A methionine juts from one helix of our target, a DUF2767 family protein from Enterobacterales, and the starting antibody Fv surrounds it with hydrophobic side chains. Every structure and change in binding described here is predicted, not measured.

Target: MKIDVGLNDNLYDEACRLTGMCCLTMARDGEEINRAQLTVELMRLLGTCIEQVGQCPSPLLFAIEELNAGPDADAGDDGS

Starting Fv: VH: QVQLVQSGAEVKKPGASVKVSCKAFGYTNTYYLIHWVRQAPGQGLEWVGWIFLRLRIRRYAQKFQGRVTMTRDTSISTAYMELSRLRSDDTAVYYCARSIFGIGHDRNDYWGQGTMVTVSS VL: DIQMTQSPSSVSASVGDRVTIACQASQSVGSSLNWYQQRPGKAPQLLIYKASNLYSGVPSRFSGSGSGTDFTLTINSLQPEDFATYYCQQLYNFLVTFGGGTKLEIK

Computed backbone of the complex, before any changes:
């Protein structure tokens, strides 16, 4: 899979595409699809992208962060 | 070469809070998880949690939910662990350790020197 | 949470002996299992990652095996510097649990 790190694509749309791709892969492999497992798969993909490209794609970082931004997320960490 | 340097020893009273820092040297545009692991005197290693230094993402062990807060300041490559409502059984050496994406997110290859936190009356 | 059961809790052995340390996970962790050595007063040091891969600079007398729930660290021909405490660590799904440790003492 080729990772695209610099296009003018909407960050949200690309994050959704990556997330959907992971979901379909997990379904094909017979894995249960849930937030925890999906986060793990996206973080594994992040490791692959950094190894191949040397940088983290912004859409992938966004997807991981959004999946974990639930009601119990720590929103005060960076002074937001 | 990568090095993790932690803040100095702390002595605290029960009920207080402690904040330990972990500064990463040799880190440039590399994505790290910083794990916190503690060890009470004569006891084994106990995972407290991790923070993704680049992102606003963290995970805590269930035992510490509600008492631990992990933060980071990416401008100085530093992670922090704050433990509140301290009690005597929180006395331990607190280590930070990294996992680096792309090479070794599946292992803790570098560890800080440890920070002794003593909680006593 | 995945629990890690490490055995034995301590073992006495002589220089030159072969020692085997076991870890069992409460559910499969695949190959997401590491081994660490800790000497008194020092931070842990990585020995084995992904069940069987020898970390850089670690002597070949150390080896790891297993997958799923059952894992083994083997030290062939013990040396004086090997008397330390050993920990397994699972990090399946980026959540971490350590085994209780095995103290290896000189007989």
């Amino acid at each position: 899979m080729k990772i695209d790190v610099g296009l003018n694509d909407n960050l949200y749309d690309e994050a959704c595409r990556l997330t959907g791709m992971c979901c379909l892969t997990m379904a094909r492999d017979g894995e249960e699809i849930n937030r925890a497992q999906l986060t793990v798969e996206l973080m594994r993909l992040l490791g692959t992208c950094i190894e191949q490209v040397g940088q983290c794609p912004s859409p992938l970082l966004f997807a991981i962060e959004e999946l974990n931004a639930g009601p119990d997320a720590d929103a005060g960490d960076d002074g937001s | 070469q990568v090095q993790l340097v932690q803040s100095g020893a702390e002595v605290k009273k029960p009920g207080a809070s402690v904040k330990v820092s972990c500064k990463a040297f040799g880190y440039t545009n590399t994505y790290y998880l910083i794990h916190w692991v503690r060890q009470a005197p004569g006891q084994g290693l106990e995972w407290v949690g991790w923070i993704f230094l680049r992102l606003r993402i963290r995970r805590y062990a269930q035992k510490f939910q509600g008492r631990v807060t992990m933060t980071r300041d990416t401008s100085i490559s530093t992670a922090y662990m704050e433990l509140s409502r301290l009690r005597s059984d929180d006395t331990a050496v607190y280590y930070c350790a990294r996992s680096i994406f792309g090479i070794g997110h599946d292992r803790n290859d570098y560890w800080g020197q440890g920070t002794m936190v003593t909680v006593s009356s | 949470d995945i629990q890690m059961t490490q055995s034995p809790s301590s073992v006495s052995a002589s220089v030159g002996d072969r020692v085997t340390i076991a870890c069992q996970a409460s559910q499969s962790v695949g190959s997401s299992l590491n081994w660490y050595q800790q000497r008194p007063g020092k931070a842990p040091q990585l020995l084995i990652y992904k069940a069987s891969n020898l970390y850089s600079g670690v002597p070949s007398r150390f080896s790891g095996s297993g997958s799923g729930t059952d894992f083994t660290l083997t030290i062939n021909s013990l040396q004086p510097e090997d008397f330390a405490t050993y920990y397994c660590q699972q990090l399946y799904n980026f959540l971490v649990t350590f085994g209780g440790g095995t103290k290896l003492e000189i007989k």

That methionine is M43. Numbering runs sequentially along each chain, and residues without a heavy-chain or light-chain label are the target's. Each mutant is built from, and compared with, the best design so far.

## Mutant 1: Two idle positions

Neither old residue touches the target steadily, so what do heavy-chain H105R and light-chain S32Y do?

Prediction: The modelled interface improves, and both swaps stay. In a shifted pose, the arginine forms a salt bridge with E51 and hydrogen-bonds to G47's backbone. The tyrosine rests against R44, which also pairs with heavy-chain D106. Complementary charges probably help.

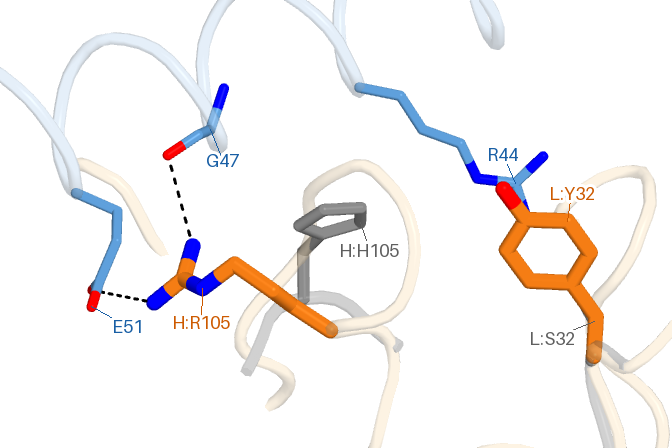
Heavy-chain H105R and light-chain S32Y near R44, G47 and E51, with old side chains gray, new ones orange and target residues blue. Only one of the repeated predictions is pictured each time, with dashes for its possible hydrogen bonds; the description keeps to bonds found in a majority of the models.

## Mutant 2: Leucine and lysine

Heavy-chain I103 makes a backbone hydrogen bond to T48, while light-chain Y92 bonds to E31 and R44. How does I103L/Y92K fare?

Prediction: Computed affinity decreases. Leucine meets T48 and E51, but lysine finds no steady partner and R44 loses its salt bridge. A positive charge may be unwelcome beside R44.

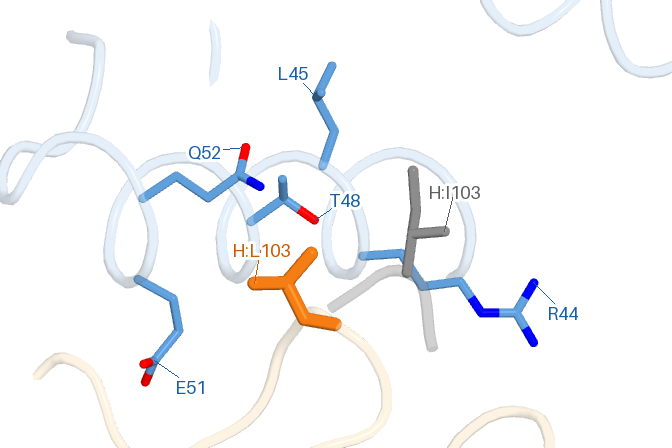
Heavy-chain I103L beside T48 and E51.

## Mutant 3: Three loops

Heavy-chain R58 pairs with D77, heavy-chain R105 holds G47 and E51, and light-chain F94 covers V40, M43 and R44. What about R58K/R105Y/F94P?

Prediction: Binding is less likely, by the model. The pose moves, with lysine bridging D74 and D77, tyrosine turning to R44, and proline touching A36 and V40. Losing either the E51 pairing or the ring over M43 could be responsible.

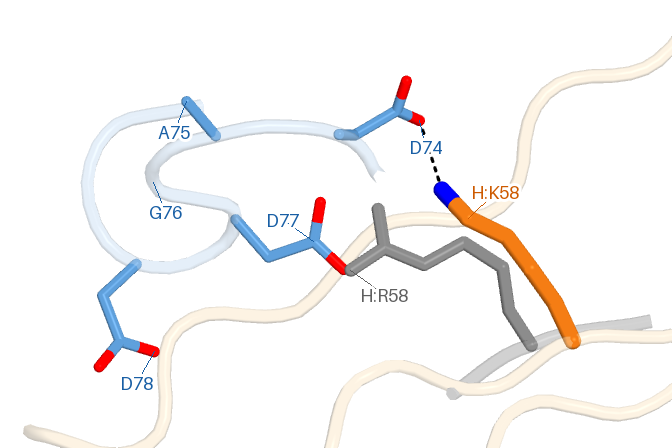
Heavy-chain R58K near D74 and D77.

## Mutant 4: Lysine and proline

What if only heavy-chain R58K and light-chain F94P are made, changing the same partners of D77 and the M43 patch?

Prediction: The modelled interface deteriorates even with heavy-chain R105 intact. Lysine finds a salt bridge to D74, but proline reaches neither M43 nor R44, making it the likelier culprit.

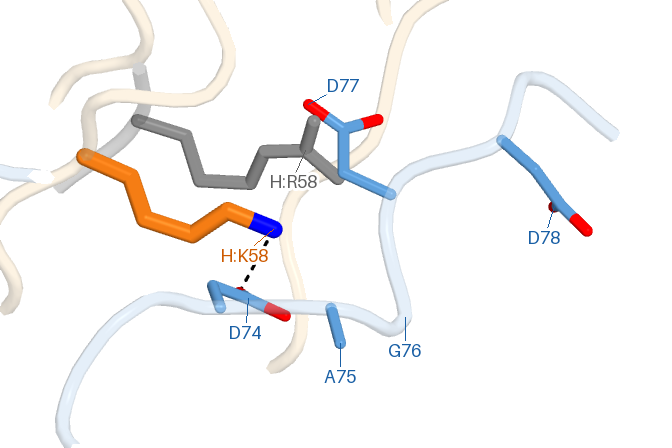
Heavy-chain R58K alongside D74 through D78.

## Mutant 5: Rewriting CDR-L3

Light-chain Y92 bonds to E31 and R44, light-chain N93 grazes Q37 and V40, and light-chain F94 covers the M43 patch. What follows from Y92H/N93D/F94T?

Prediction: Expected affinity decreases sharply, and the model cannot place the antibody reliably. Trading two large rings for smaller polar groups plausibly strips away needed packing.

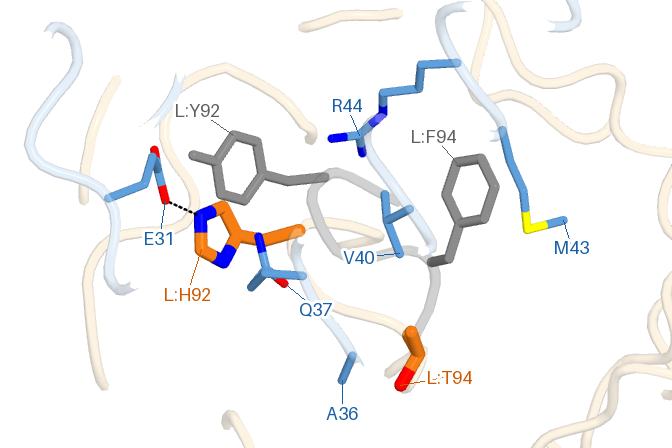
Light-chain Y92H/F94T near E31, V40, M43 and R44.

## Mutant 6: A ring beside L61

Heavy-chain R54 leans on L61. Does R54Y matter?

Prediction: Modelled binding is essentially unchanged, so arginine stays. Tyrosine touches L61 too, suggesting that this contact needs no charge.

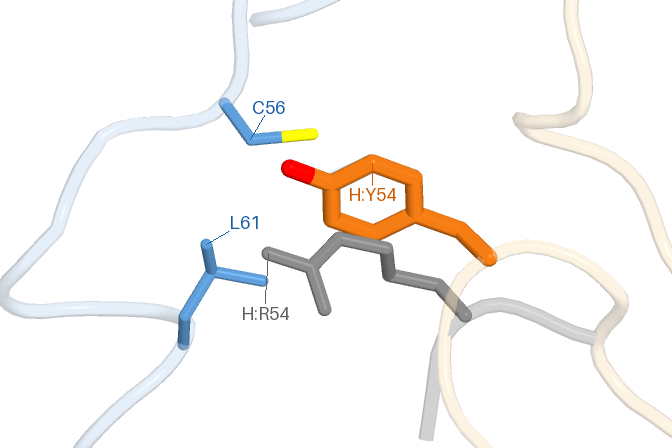
Heavy-chain R54Y with C56 and L61.

## Mutant 7: Neighbouring arginines

Heavy-chain R58 pairs with D77, and heavy-chain R59 hydrogen-bonds to N68. What does R58S/R59L do?

Prediction: The antibody is far less likely to bind, by the model, and no trustworthy pose emerges. Shorter, uncharged side chains presumably serve N68 and the acidic tail poorly.

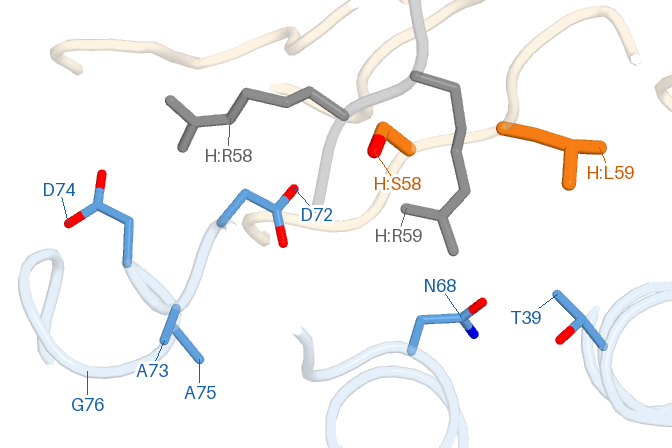
Heavy-chain R58S/R59L near N68, D72 and D74.

## Mutant 8: Two phenylalanines

Heavy-chain F52 and F101 both press against M43 and L46, the latter also against G47. How does F52L/F101M compare?

Prediction: The pair is expected to diminish binding. Leucine only brushes M43, methionine keeps M43 alone, and neither reaches L46. Broad rings seem to fill this surface better.

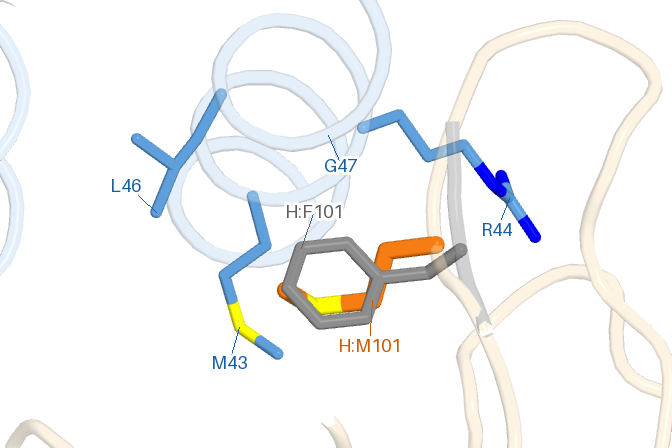
Heavy-chain F101M beside M43, L46 and G47.

## Mutant 9: The base of CDR-H3

Heavy-chain S99 has no lasting target contact. Will S99G register?

Prediction: Computed affinity increases, and the swap is kept. Glycine makes no steady contact either, so contacts don't explain the gain.

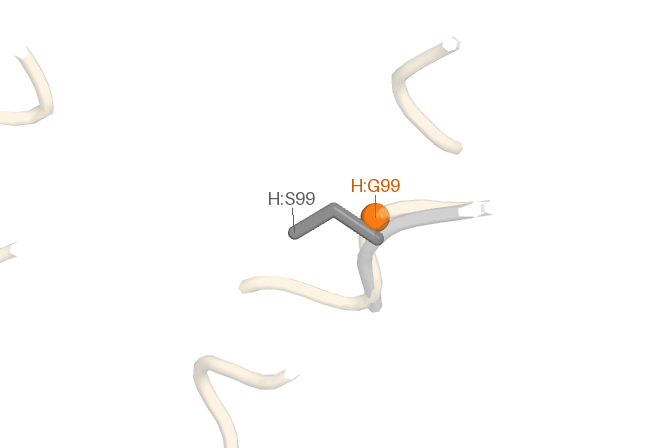
Heavy-chain S99G, with no target residue close enough to draw.

## Mutant 10: Lysine alone

Heavy-chain R58 now lies against D78. What does R58K do by itself?

Prediction: Modelled affinity holds about level, and arginine remains. Lysine touches D74 instead. This points to light-chain F94P as the liability in mutant 4, although the background differs slightly.

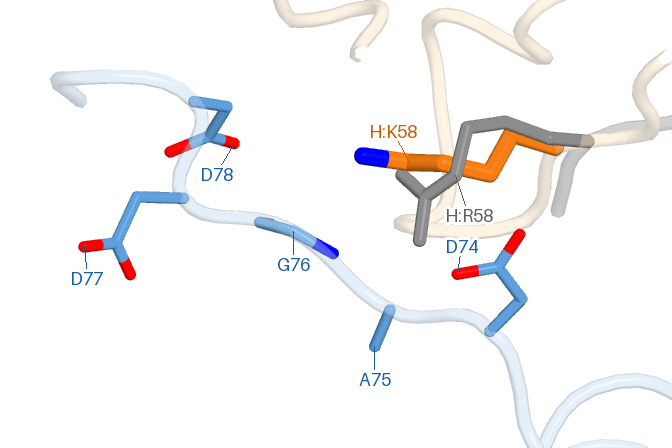
Heavy-chain R58K with D74, D77 and D78.

## Mutant 11: Across the site

Heavy-chain R54 touches L61, heavy-chain I103 meets R44 and T48, and light-chain G30 has no regular partner. What comes of R54D/I103Y/G30R?

Prediction: The trio is expected to boost binding and is carried forward. Tyrosine keeps the T48 backbone bond, spreads over R44 and L45, and hydrogen-bonds to E41. Arginine engages D29's backbone and E31's charge, while aspartate just skims C56 and L61. The new partners for acidic residues probably help, though no swap is tested alone.

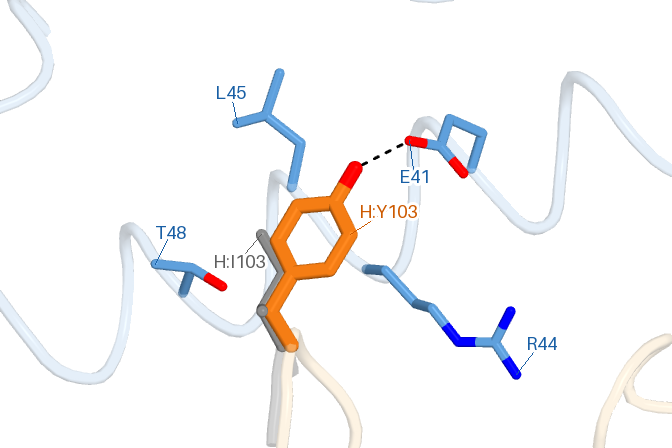
Heavy-chain I103Y among E41, R44, L45 and T48.

## Mutant 12: Size and charge

Heavy-chain R59 bonds to N68, heavy-chain G102 grazes R44, G47 and T48, and light-chain Y32 rests on R44. Where does R59S/G102E/Y32W lead?

Prediction: The modelled interface deteriorates badly. Tryptophan still meets R44, but serine lets go of N68, and glutamate lands beside E51 as heavy-chain F101 loses L46 and G47. Charge repulsion and crowding are plausible contributors.

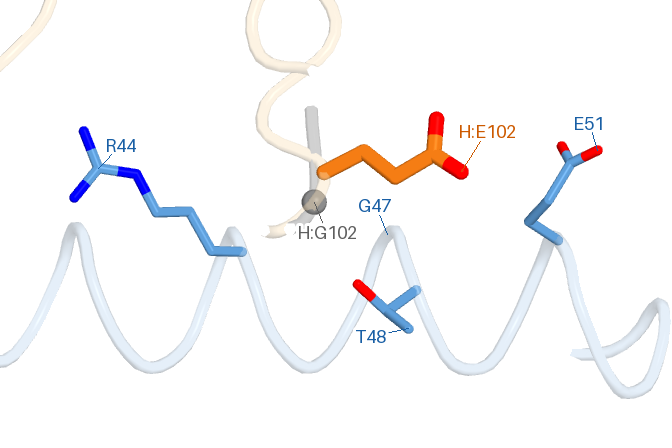
Heavy-chain G102E near G47, T48 and E51.

## Mutant 13: Valine and histidine

Heavy-chain W50 sits on M43, and light-chain Y92 contacts Q37 and R44. What is the effect of W50V/Y92H?

Prediction: Modelled affinity decreases. Histidine bonds to E31 and R44, whereas valine falls short of M43, so the missing tryptophan is the stronger suspect.

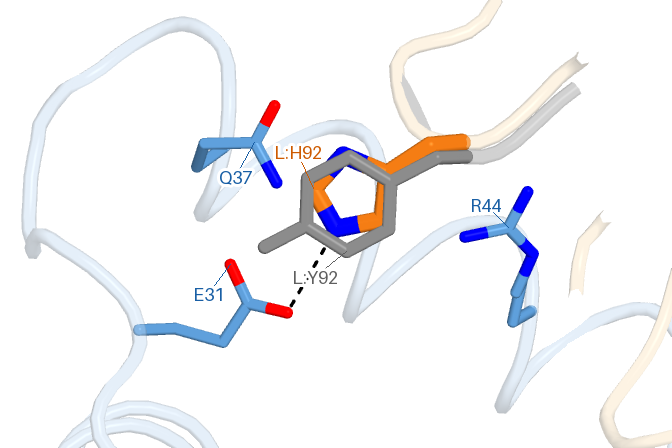
Light-chain Y92H with E31, Q37 and R44.

## Mutant 14: A charge in CDR-H2

Heavy-chain L55 nestles against L61, I64 and E65. How does L55K fare?

Prediction: Binding becomes more likely, by the model, and lysine stays. It touches only L61, while a shift in pose brings heavy-chain I57 onto E65. The target's net negative charge may suit lysine, but no new salt bridge confirms that.

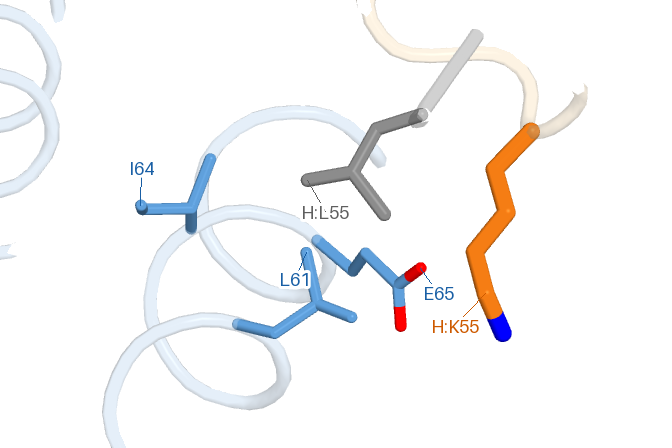
Heavy-chain L55K beside L61, I64 and E65.

## Mutant 15: Histidine and lysine

Heavy-chain R59 bonds to N68, and heavy-chain Y103 spans E41, R44, L45 and T48. What happens with R59H/Y103K?

Prediction: These swaps are expected to diminish binding. Histidine hardly reaches N68, and lysine retains only the backbone bond to T48. Either loss could account for the decline.

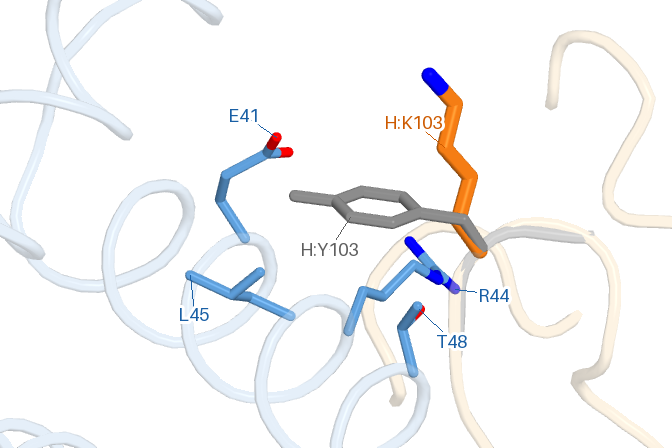
Heavy-chain Y103K near E41, R44, L45 and T48.

## What this target wants

Mutant 14 is the overall best, with predicted binding far better than the starting Fv's. It carries heavy-chain R54D/L55K/S99G/I103Y/H105R and light-chain G30R/S32Y.

Final Fv: VH: QVQLVQSGAEVKKPGASVKVSCKAFGYTNTYYLIHWVRQAPGQGLEWVGWIFLDKRIRRYAQKFQGRVTMTRDTSISTAYMELSRLRSDDTAVYYCARGIFGYGRDRNDYWGQGTMVTVSS VL: DIQMTQSPSSVSASVGDRVTIACQASQSVRSYLNWYQQRPGKAPQLLIYKASNLYSGVPSRFSGSGSGTDFTLTINSLQPEDFATYYCQQLYNFLVTFGGGTKLEIK

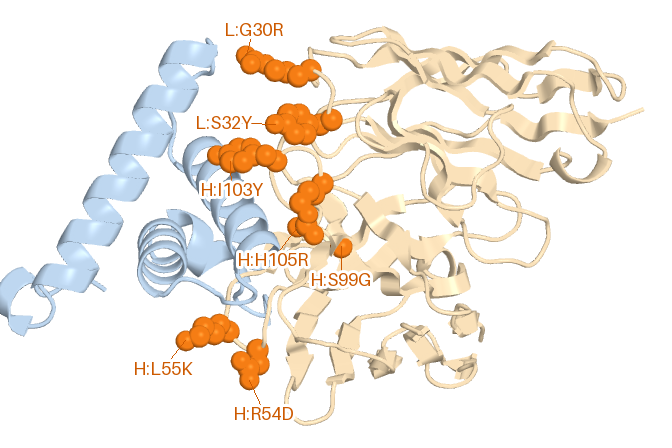
The final complex, with the target pale blue, the binder pale orange and changed side chains as orange spheres.

The predictions favor large aromatics around V40, M43 and L46, supplied by heavy-chain W50, F52 and F101 and light-chain F94. They also favor tyrosines around R44, at heavy-chain 103 and light-chain 32 and 92, with heavy-chain D106 answering its charge.

At the edges, the model prefers arginines: light-chain R30 for D29 and E31, heavy-chain R105 for G47 and E51, and heavy-chain R59 for N68. Heavy-chain 58 accepts arginine or lysine beside the acidic tail. Most of these preferences are inferred from combined swaps, and only glycine at heavy-chain 99 and lysine at heavy-chain 55 show gains in isolation.

The predictions argue against shrinking the aromatics around M43, removing both arginines at heavy-chain 58 and 59, or placing an acid at heavy-chain 102, next to E51.